# Side-chain changes in a minibinder against a TetR/AcrR family regulator

The target was a TetR/AcrR family transcriptional regulator from Myxococcia.

Target sequence: MPAPGRSHGRSDKRQRIIEAAVEVFAEKGFFGARVSEIAEAAGVADGTIYLYFKSKDDILISVFEEKMTWIVRRLQEILSPIEGAEAKLRRYVVEHLQLVLEQPKLIQVLTVELRQSARFVKQHSPKGFAKYLAVIGHILDEGQRTGVFLTSLDTGLFRRVIFGAIDEISLEWVLGGPPADPHAAAHQVADFILRGLCVRGHPADVPQIDNRET

Starting binder sequence: SSSDSDEDKELNDEILEKIGLAQRKVHKAYKKAKKAGIDPKIQKLLKEGAIFLVHLNRAYLAYVLKQEEDNDN

The predicted pose of the binder on its target:
Amino acid sequence: MPAPGRSHGRSDKRQRIIEAAVEVFAEKGFFGARVSEIAEAAGVADGTIYLYFKSKDDILISVFEEKMTWIVRRLQEILSPIEGAEAKLRRYVVEHLQLVLEQPKLIQVLTVELRQSARFVKQHSPKGFAKYLAVIGHILDEGQRTGVFLTSLDTGLFRRVIFGAIDEISLEWVLGGPPADPHAAAHQVADFILRGLCVRGHPADVPQIDNRET
Amino acid sequence: SSSDSDEDKELNDEILEKIGLAQRKVHKAYKKAKKAGIDPKIQKLLKEGAIFLVHLNRAYLAYVLKQEEDNDN
């Protein structure tokens, strides 16, 4: 009879190390965190860490890759049943800011602490960042294709504009705390963004009938 | 050139580490000041300082990445 839980035990320990690393990086920062502190927080021996990860840098990379993959999948699952680009964009803004409220340590690690390593940013940040931007980009592409969003907007540029706004808000909420009514704030942010994207309600969405040549 | 590149990477890592440490210390001071009910104007300045240091770190990192791109070309 094979030893029960050996495969589960390895998967469970690796996952505990990832979760512990988020906690330790949030508390100590990348440079201040020690592998021994991560092991202690995960409830594993120091040597056990090295069965799963080659270094503290490898732990950092794995935290980023796994948590970004999880965030992208969560957004895709939440957005897929929603009909219409306008509703999808609003839900994206709300869900991103809701995640900041629910998992502030994770968001702090992803937006603040991980960027303290030049090796991480050089080698890994562009790929994970691109996957996240693709979520926004797909919403923008749908809105343009269906006539909901202005086709004059460069979607490559504006997925970064949208991300930049959300990232700055996330940074303020993580470091300084959320406003008194964070759900109302999230909807106000979505309203602002949508007024800039939507054909409906934009001054140029009315056909030009006064064609004066200069 | 390769030895100069190694020295530059070590210097850049040290500067990034020091900026990150400063950010963490200012943020911890903010959290303590908030918990203790210290003057709201001081709390605001500490919060703004912590956020500024995140942007400083990002700016320095952008400089590092730009230099590495230029050297690769």
């Amino acid at each position: 009879m094979p030893a029960p839980g050996r495969s589960h035990g390895r998967s469970d320990k690796r996952q505990r190390i990832i979760e512990a690393a988020v906690e330790v990086f949030a508390e100590k920062g990348f440079f201040g965190a020690r592998v021994s502190e991560i092991a202690e927080a995960a409830g594993v021996a120091d040597g056990t860490i090295y069965l799963y990860f080659k270094s503290k840098d490898d732990i950092l990379i794995s935290v980023f890759e796994e948590k970004m993959t999880w965030i992208v999948r969560r957004l895709q699952e939440i957005l897929s049943p929603i009909e219409g680009a306008e509703a999808k964009l609003r839900r994206y803004v709300v869900e991103h800011l809701q995640l900041v409220l629910e998992q502030p340590k994770l968001i702090q690690v992803l937006t603040v602490e991980l960027r303290q390593s030049a090796r991480f940013v050089k080698q890994h940040s562009p790929k994970g960042f691109a996957k996240y931007l693709a979520v926004i980009g797909h919403i923008l592409d749908e809105g343009q294709r269906t006539g909901v969003f202005l086709t004059s907007l460069d979607t490559g540029l504006f997925r970064r504009v949208i991300f930049g706004a959300i990232d700055e808000i996330s940074l303020e909420w993580v470091l300084g705390g959320p406003p008194a009514d964070p759900h109302a704030a999230a909807h106000q942010v979505a309203d602002f963004i949508l007024r800039g994207l939507c054909v409906r309600g934009h001054p140029a969405d009315v056909p030009q009938i006064d064609n004066r040549e200069t | 050139s390769s030895s100069d590149s190694d020295e530059d990477k070590e210097l850049n890592d040290e500067i990034l580490e020091k900026i990150g440490l400063a950010q963490r210390k200012v943020h911890k001071a903010y959290k303590k000041a908030k918990k203790a009910g210290i003057d709201p104007k001081i709390q605001k300045l500490l919060k703004e300082g912590a956020i500024f240091l995140v942007h400083l770190n990002r700016a320095y990192l952008a400089y590092v990445l730009k230099q590495e791109e230029d050297n690769d070309n």

All structures were computer models, and the effects on binding were predicted from them rather than measured.

## Round 1: E68D

The starting design served as the first template, the design on which a change was made and against which it was judged. Its Glu68, on helix 2, formed a salt bridge with target Lys122. With E68D in place, the binder was predicted to bind about as well as before. The shorter aspartate kept the bridge, suggesting that either acid could reach the lysine. The template stayed as it was.

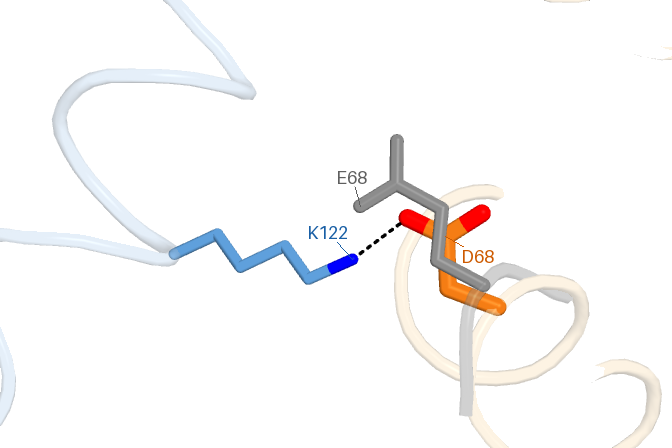
E68D beside target Lys122, with the old side chain in gray, the new one in orange and the target in blue. In every panel, a dashed line is a polar contact in that particular model; the text counts only contacts that most of the models share.

## Round 2: L65I

Binder Leu65, on helix 2, rested against target Lys122. The prediction for L65I was a probable wash. Isoleucine touched target Val121 as well as Lys122, but rearranging the same hydrophobic bulk apparently mattered little here. Leucine was retained.

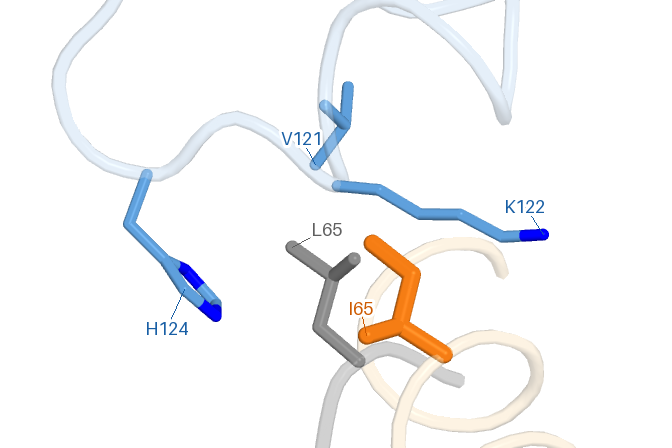
L65I with target Val121, Lys122 and His124.

## Round 3: H27Y

On helix 1, binder His27 lay against target Leu175 and hydrogen-bonded to its backbone. With H27Y, predicted binding went down. The variant could not be modelled with confidence, so its contacts were unknown. The longer tyrosine may have fitted poorly where histidine met the target's main chain, and the change was dropped.

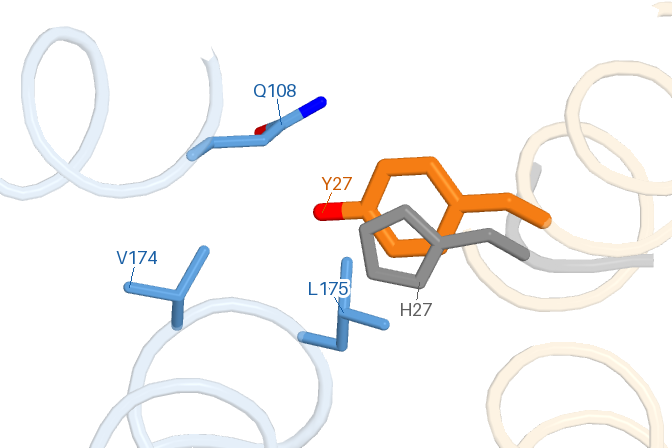
H27Y with target Gln108, Val174 and Leu175.

## Round 4: A50L

Binder Ala50, on helix 2, only grazed target Leu175. Carrying A50L, the binder was expected to bind less well. No reliable arrangement emerged for the variant, which left crowding by the larger side chain as no more than a possibility. The template kept alanine.

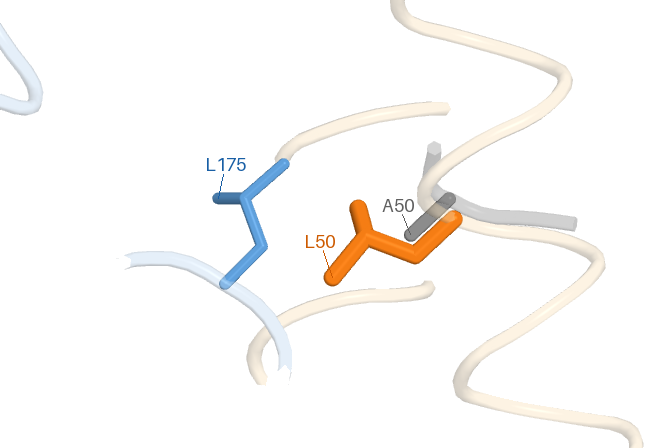
A50L beside target Leu175.

## Round 5: R24H

Binder Arg24, on helix 1, hydrogen-bonded to the backbone of target Ala26, Glu27 and Lys28, lay against target Lys28 and Gly29, and formed a salt bridge with target Glu113. R24H was computed to be a probable improvement, and the variant became the template.

Histidine gave up the Ala26 bond and the salt bridge but kept the other contacts, while binder Leu21 came to rest on target Phe31. A compact ring may have engaged this helix end with less loss of flexibility than a long, charged chain, and may have let the neighbouring hydrophobic surfaces meet.

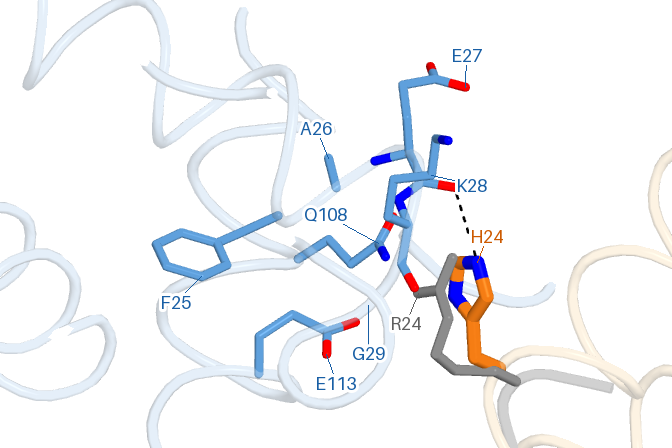
R24H with target Ala26, Glu27, Lys28, Gly29 and Glu113.

## Round 6: E17W

Binder Glu17, on helix 1, leaned on the ring of target Phe31. Modelled binding fell with E17W, and glutamate stayed. The structure was too uncertain to show why. Aromatic rings often pair well, but only where space and orientation allow, and the bulky tryptophan may have lacked either.

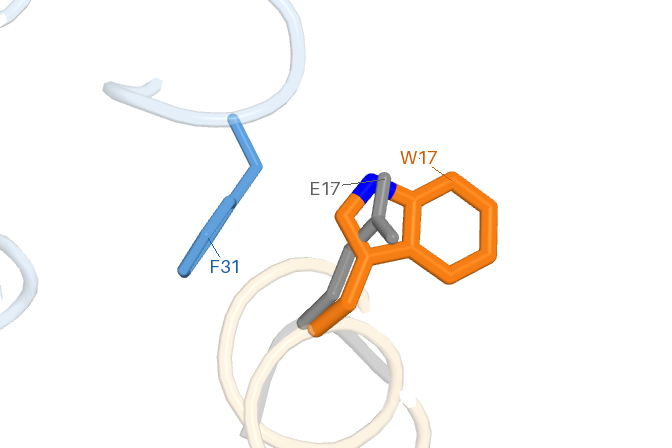
E17W beside target Phe31.

## Round 7: G20A

Binder Gly20, on helix 1, made only glancing contact with target Phe31 and Gln116. With G20A in place, the binder was predicted to hold the target about equally well. The added methyl group met both residues, and alanine generally favors a helix more than glycine does, yet neither effect seemed to count for much. The change was not carried forward.

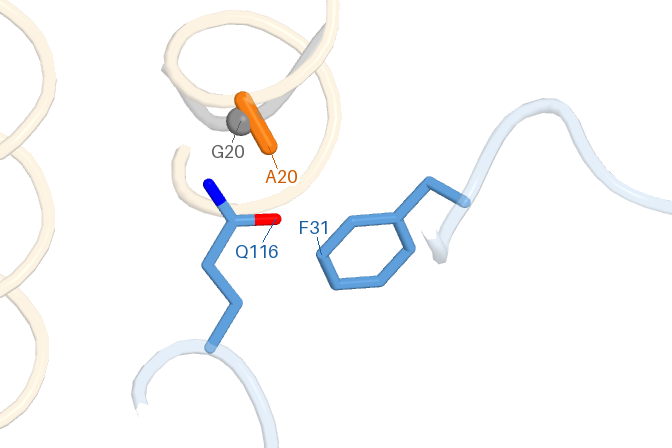
G20A with target Phe31 and Gln116.

## Round 8: K47A

Binder Lys47, on helix 2, lay against target Gly176. The salt bridge it had made with target Glu172 in the starting design was absent from this template. K47A came out as a large predicted improvement and was adopted.

Alanine only brushed target Leu175 and Gly176, but binder Tyr30 now settled against Leu175, while binder His24 lost its bond to the backbone of target Lys28. A charge held at an interface without a partner is costly because it sheds water for little return. Removing the lysine plausibly relieved that cost and allowed a closer fit around Leu175.

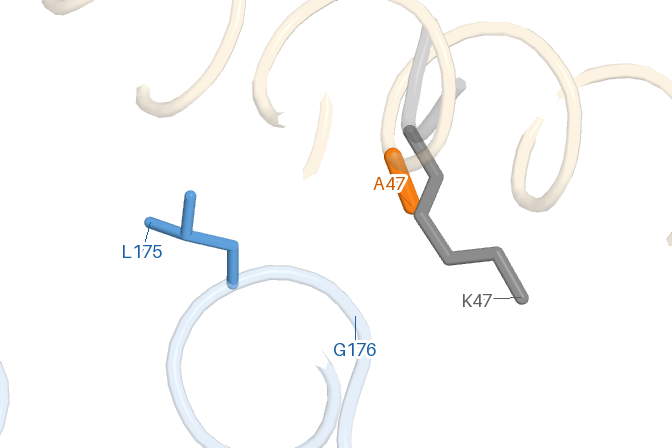
K47A with target Leu175 and Gly176.

## Round 9: A50D

Binder Ala50 still sat at the very edge of target Leu175. With A50D, computed binding declined, so alanine remained. Aspartate made fuller contact with Leu175, and binder Gln23 gained a hydrogen bond to target Gln116. A carboxylate is a poor partner for a hydrocarbon surface, but since leucine had also fared worse here, limited room was the simpler inference for both changes.

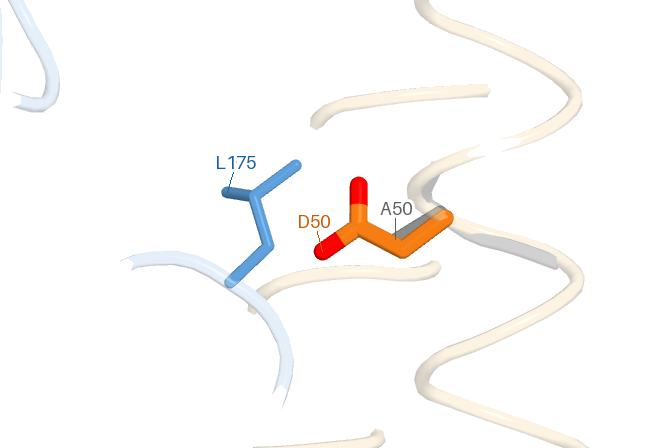
A50D beside target Leu175.

## Round 10: N57Y

On helix 2, binder Asn57 scarcely reached target Arg115 and Gln116. With N57Y in place, the binder was predicted to bind better, and this variant became the template. Tyrosine lay against target Phe31 and Gln116 and hydrogen-bonded to the Gln116 backbone. It probably filled a gap that asparagine was too short to span, offering an aromatic ring and a polar tip to a patch with use for both.

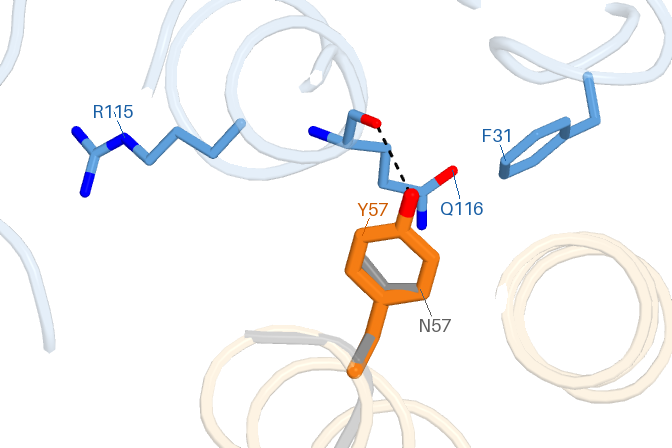
N57Y with target Phe31, Arg115 and Gln116.

## Round 11: R58T

Binder Arg58, on helix 2, hydrogen-bonded to the backbone of target Thr111 while lying near another positive charge, target Arg115. The prediction for R58T was a probable impairment, and arginine was kept. Threonine lost the bond and hardly met Arg115, although binder Val54 gained contact with that residue. The reach and hydrogen bonding of arginine were apparently worth more than relief from charge repulsion.

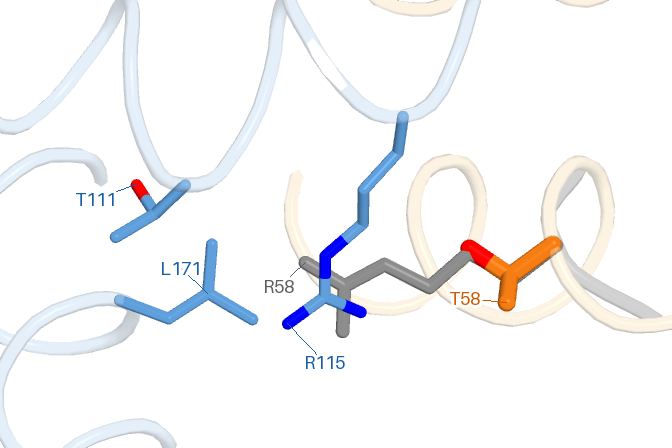
R58T with target Thr111, Arg115 and Leu171.

## Round 12: L61R

Binder Leu61, on helix 2, sat against target Ala118 and Val121. Predicted binding went down with L61R, and the template was unchanged. Arginine touched the same residues. Elsewhere, binder Arg58 came against target Arg115, and binder Lys28 lost a hydrogen bond that it made in the template to the backbone of target Glu27. The nonpolar alanine and valine patch probably suited leucine better than a charged side chain.

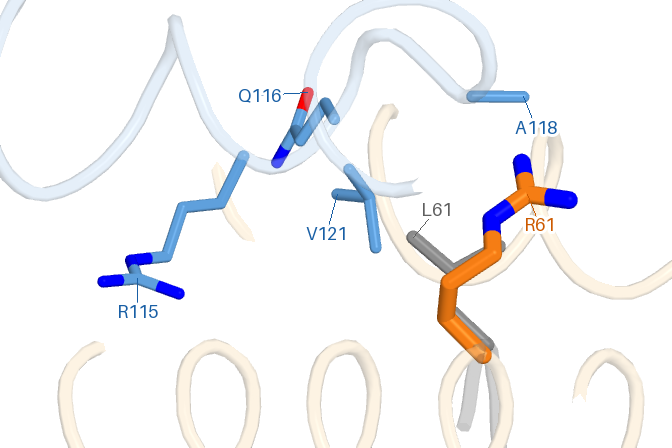
L61R with target Arg115, Gln116, Ala118 and Val121.

## Round 13: L16F

Binder Leu16, on helix 1, just skimmed target Phe31. With L16F in place, the binder was expected to bind far worse, and the change was discarded.

Phenylalanine made equally faint contact with Phe31. Binder Arg58 gained a hydrogen bond to target Thr111, contact with target Arg115 and a salt bridge with target Asp167. Meanwhile binder Lys28 lost its bond to the target Glu27 backbone, and binder Leu61 left target Ala118. The larger ring may have shifted the helices, but these mixed contacts did not explain so large a drop.

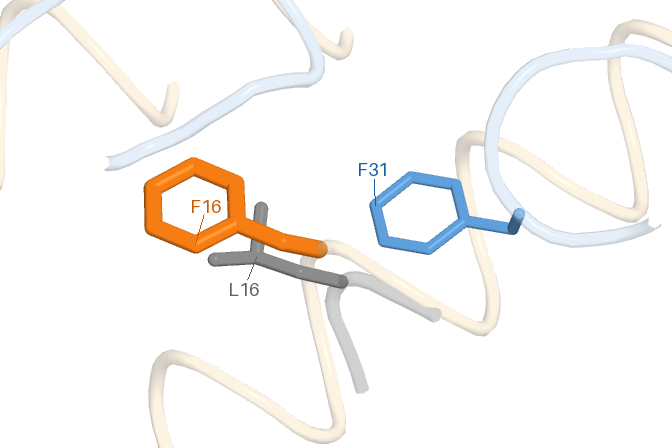
L16F beside target Phe31.

## Round 14: Y57I

Binder Tyr57 spanned target Phe31 and Gln116 and bonded to the Gln116 backbone. Y57I was computed to be a large impairment, so tyrosine stayed. Isoleucine still touched Gln116 but lost both Phe31 and the hydrogen bond. Binder Arg58 met target Arg115, and the bond from binder Lys28 to the target Glu27 backbone disappeared. Hydrophobic character alone seemed unable to replace the length and hydroxyl group of tyrosine.

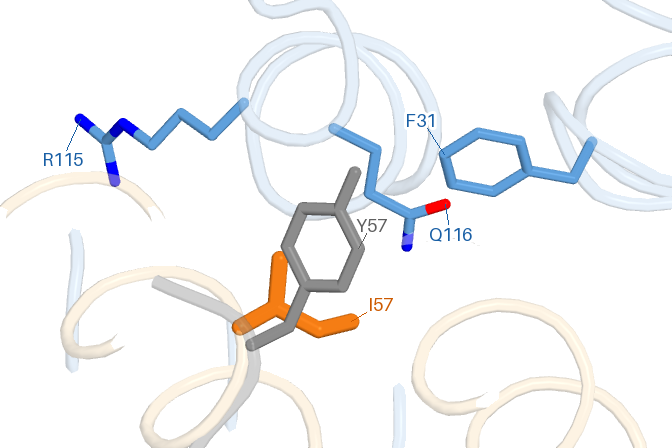
Y57I with target Phe31, Arg115 and Gln116.

## Round 15: Y30H

Binder Tyr30, on helix 1, covered target Leu175 and Gly176 and hydrogen-bonded to the Gly176 backbone. With Y30H, modelled binding weakened, and the change was not kept.

Histidine still touched Gly176 and bonded to the Leu175 backbone instead, but no longer lay against that leucine. Binder Arg58 gained contact with target Arg115, while binder Lys28 and Tyr57 lost their bonds to the target backbone and binder Leu61 parted from target Ala118. The smaller ring probably covered this site less well and may have altered how the whole binder sat.

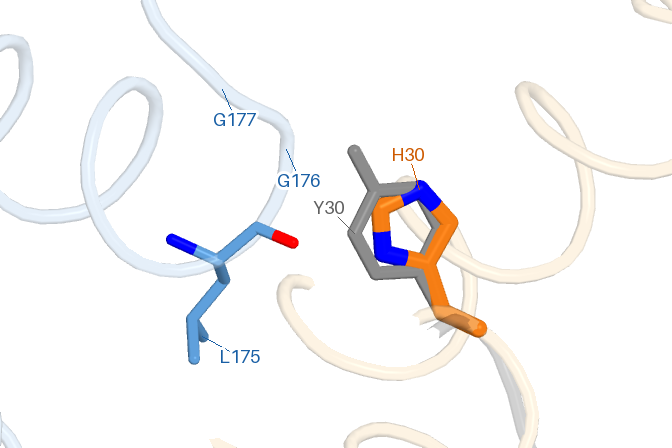
Y30H with target Leu175, Gly176 and Gly177.

## Round 16: R58K

In the template, binder Arg58 still bonded to the backbone of target Thr111, close to target Arg115. Carrying R58K, the binder was predicted to bind much less well, and arginine remained.

Lysine lost the Thr111 bond and lay against Arg115, keeping the like charges close. The bonds from binder Lys28 and Tyr57 to the target backbone were lost, as was the contact of binder Leu61 with target Ala118. Lysine seemingly bore the repulsion without the compensating bond, which could explain why it cost more than the neutral threonine.

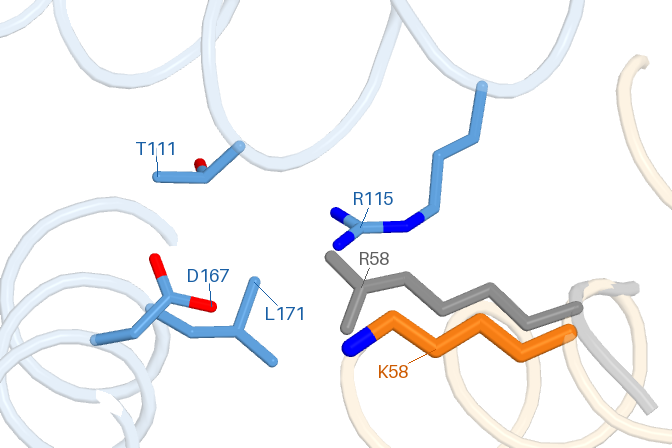
R58K with target Thr111, Arg115, Asp167 and Leu171.

## Round 17: Y57V

Y57V replaced the binder tyrosine that touched target Phe31 and Gln116 and bonded to the latter's backbone. The prediction was a probable impairment, and the template stood. Valine reached only Gln116, although binder Leu16 gained contact with Phe31. As with isoleucine, losing the ring and its hydrogen bond was the likely cause. The Leu16 contact may have softened the loss.

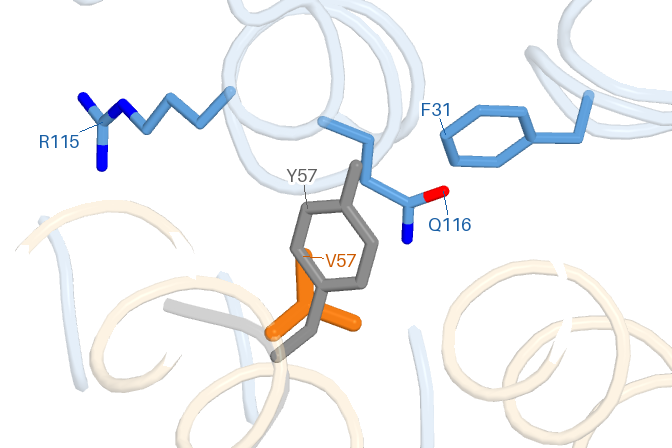
Y57V with target Phe31, Arg115 and Gln116.

## Round 18: H24K

Binder His24 hydrogen-bonded to the backbone of target Glu27 and rested on target Lys28 and Gly29. With H24K, predicted binding dropped, and histidine was retained.

Lysine bonded to the backbone of target Ala26, touched target Glu27 and Lys28, and formed a salt bridge with target Glu113. Binder His27 gained a bond to the target Leu175 backbone and binder Arg58 met target Arg115, but binder Lys28 and Tyr57 lost their backbone bonds and binder Leu61 left target Ala118. Both arginine and lysine had now reached Glu113 and both trailed histidine, suggesting that a compact fit mattered more here than the charge pair.

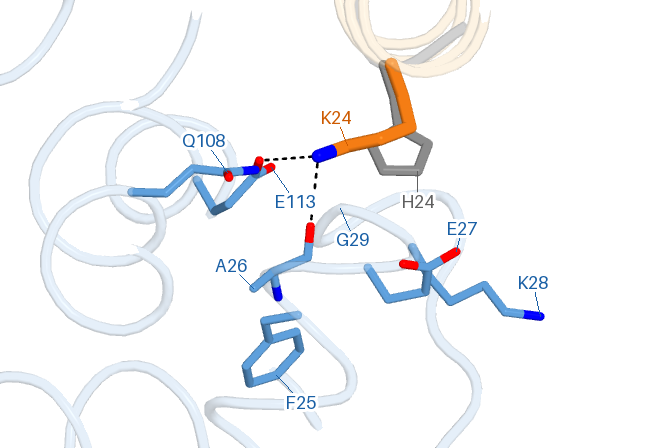
H24K with target Ala26, Glu27, Lys28, Gly29 and Glu113.

## The resulting design

The best design carried R24H/K47A/N57Y. It was predicted to bind far better than the starting design, and its interface was modelled with confidence.

Final binder sequence: SSSDSDEDKELNDEILEKIGLAQHKVHKAYKKAKKAGIDPKIQKLLAEGAIFLVHLYRAYLAYVLKQEEDNDN

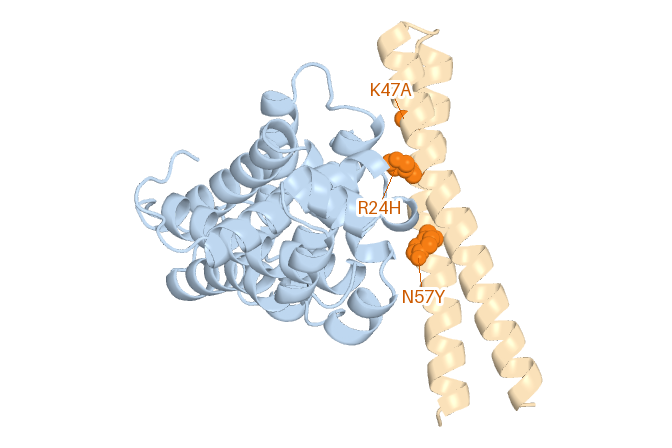
The whole final complex, with the target in pale blue, the binder in pale orange and the side chains of R24H/K47A/N57Y as orange spheres.

## What this target wants from a binder

On binder helix 1, the predictions favored a compact histidine at position 24, against target Glu27 to Gly29, and histidine at 27 and tyrosine at 30, around target Leu175 and Gly176. On helix 2, they favored small alanines at 47 and 50, a tyrosine at 57 that reached target Phe31 and Gln116, an arginine at 58 bonded to the target Thr111 backbone, and a nonpolar leucine at 61 against target Ala118 and Val121.

Binder Leu21, Lys28, Ile51, Val54 and His55 also lined the final interface but were never varied, so their preferences remained unknown. Conservative changes at binder positions 20, 65 and 68 made little predicted difference.

The predictions disfavored larger aromatic residues at binder positions 16, 17 and 27, and leucine or aspartate at 50, although several of those structures were uncertain. They also disfavored long, positively charged side chains at 24, 47 and 61, histidine at 30, branched aliphatic residues at 57, and threonine or even lysine at 58. Overall, they favored well-fitted side chains and hydrogen bonds to the target's backbone over additional salt bridges.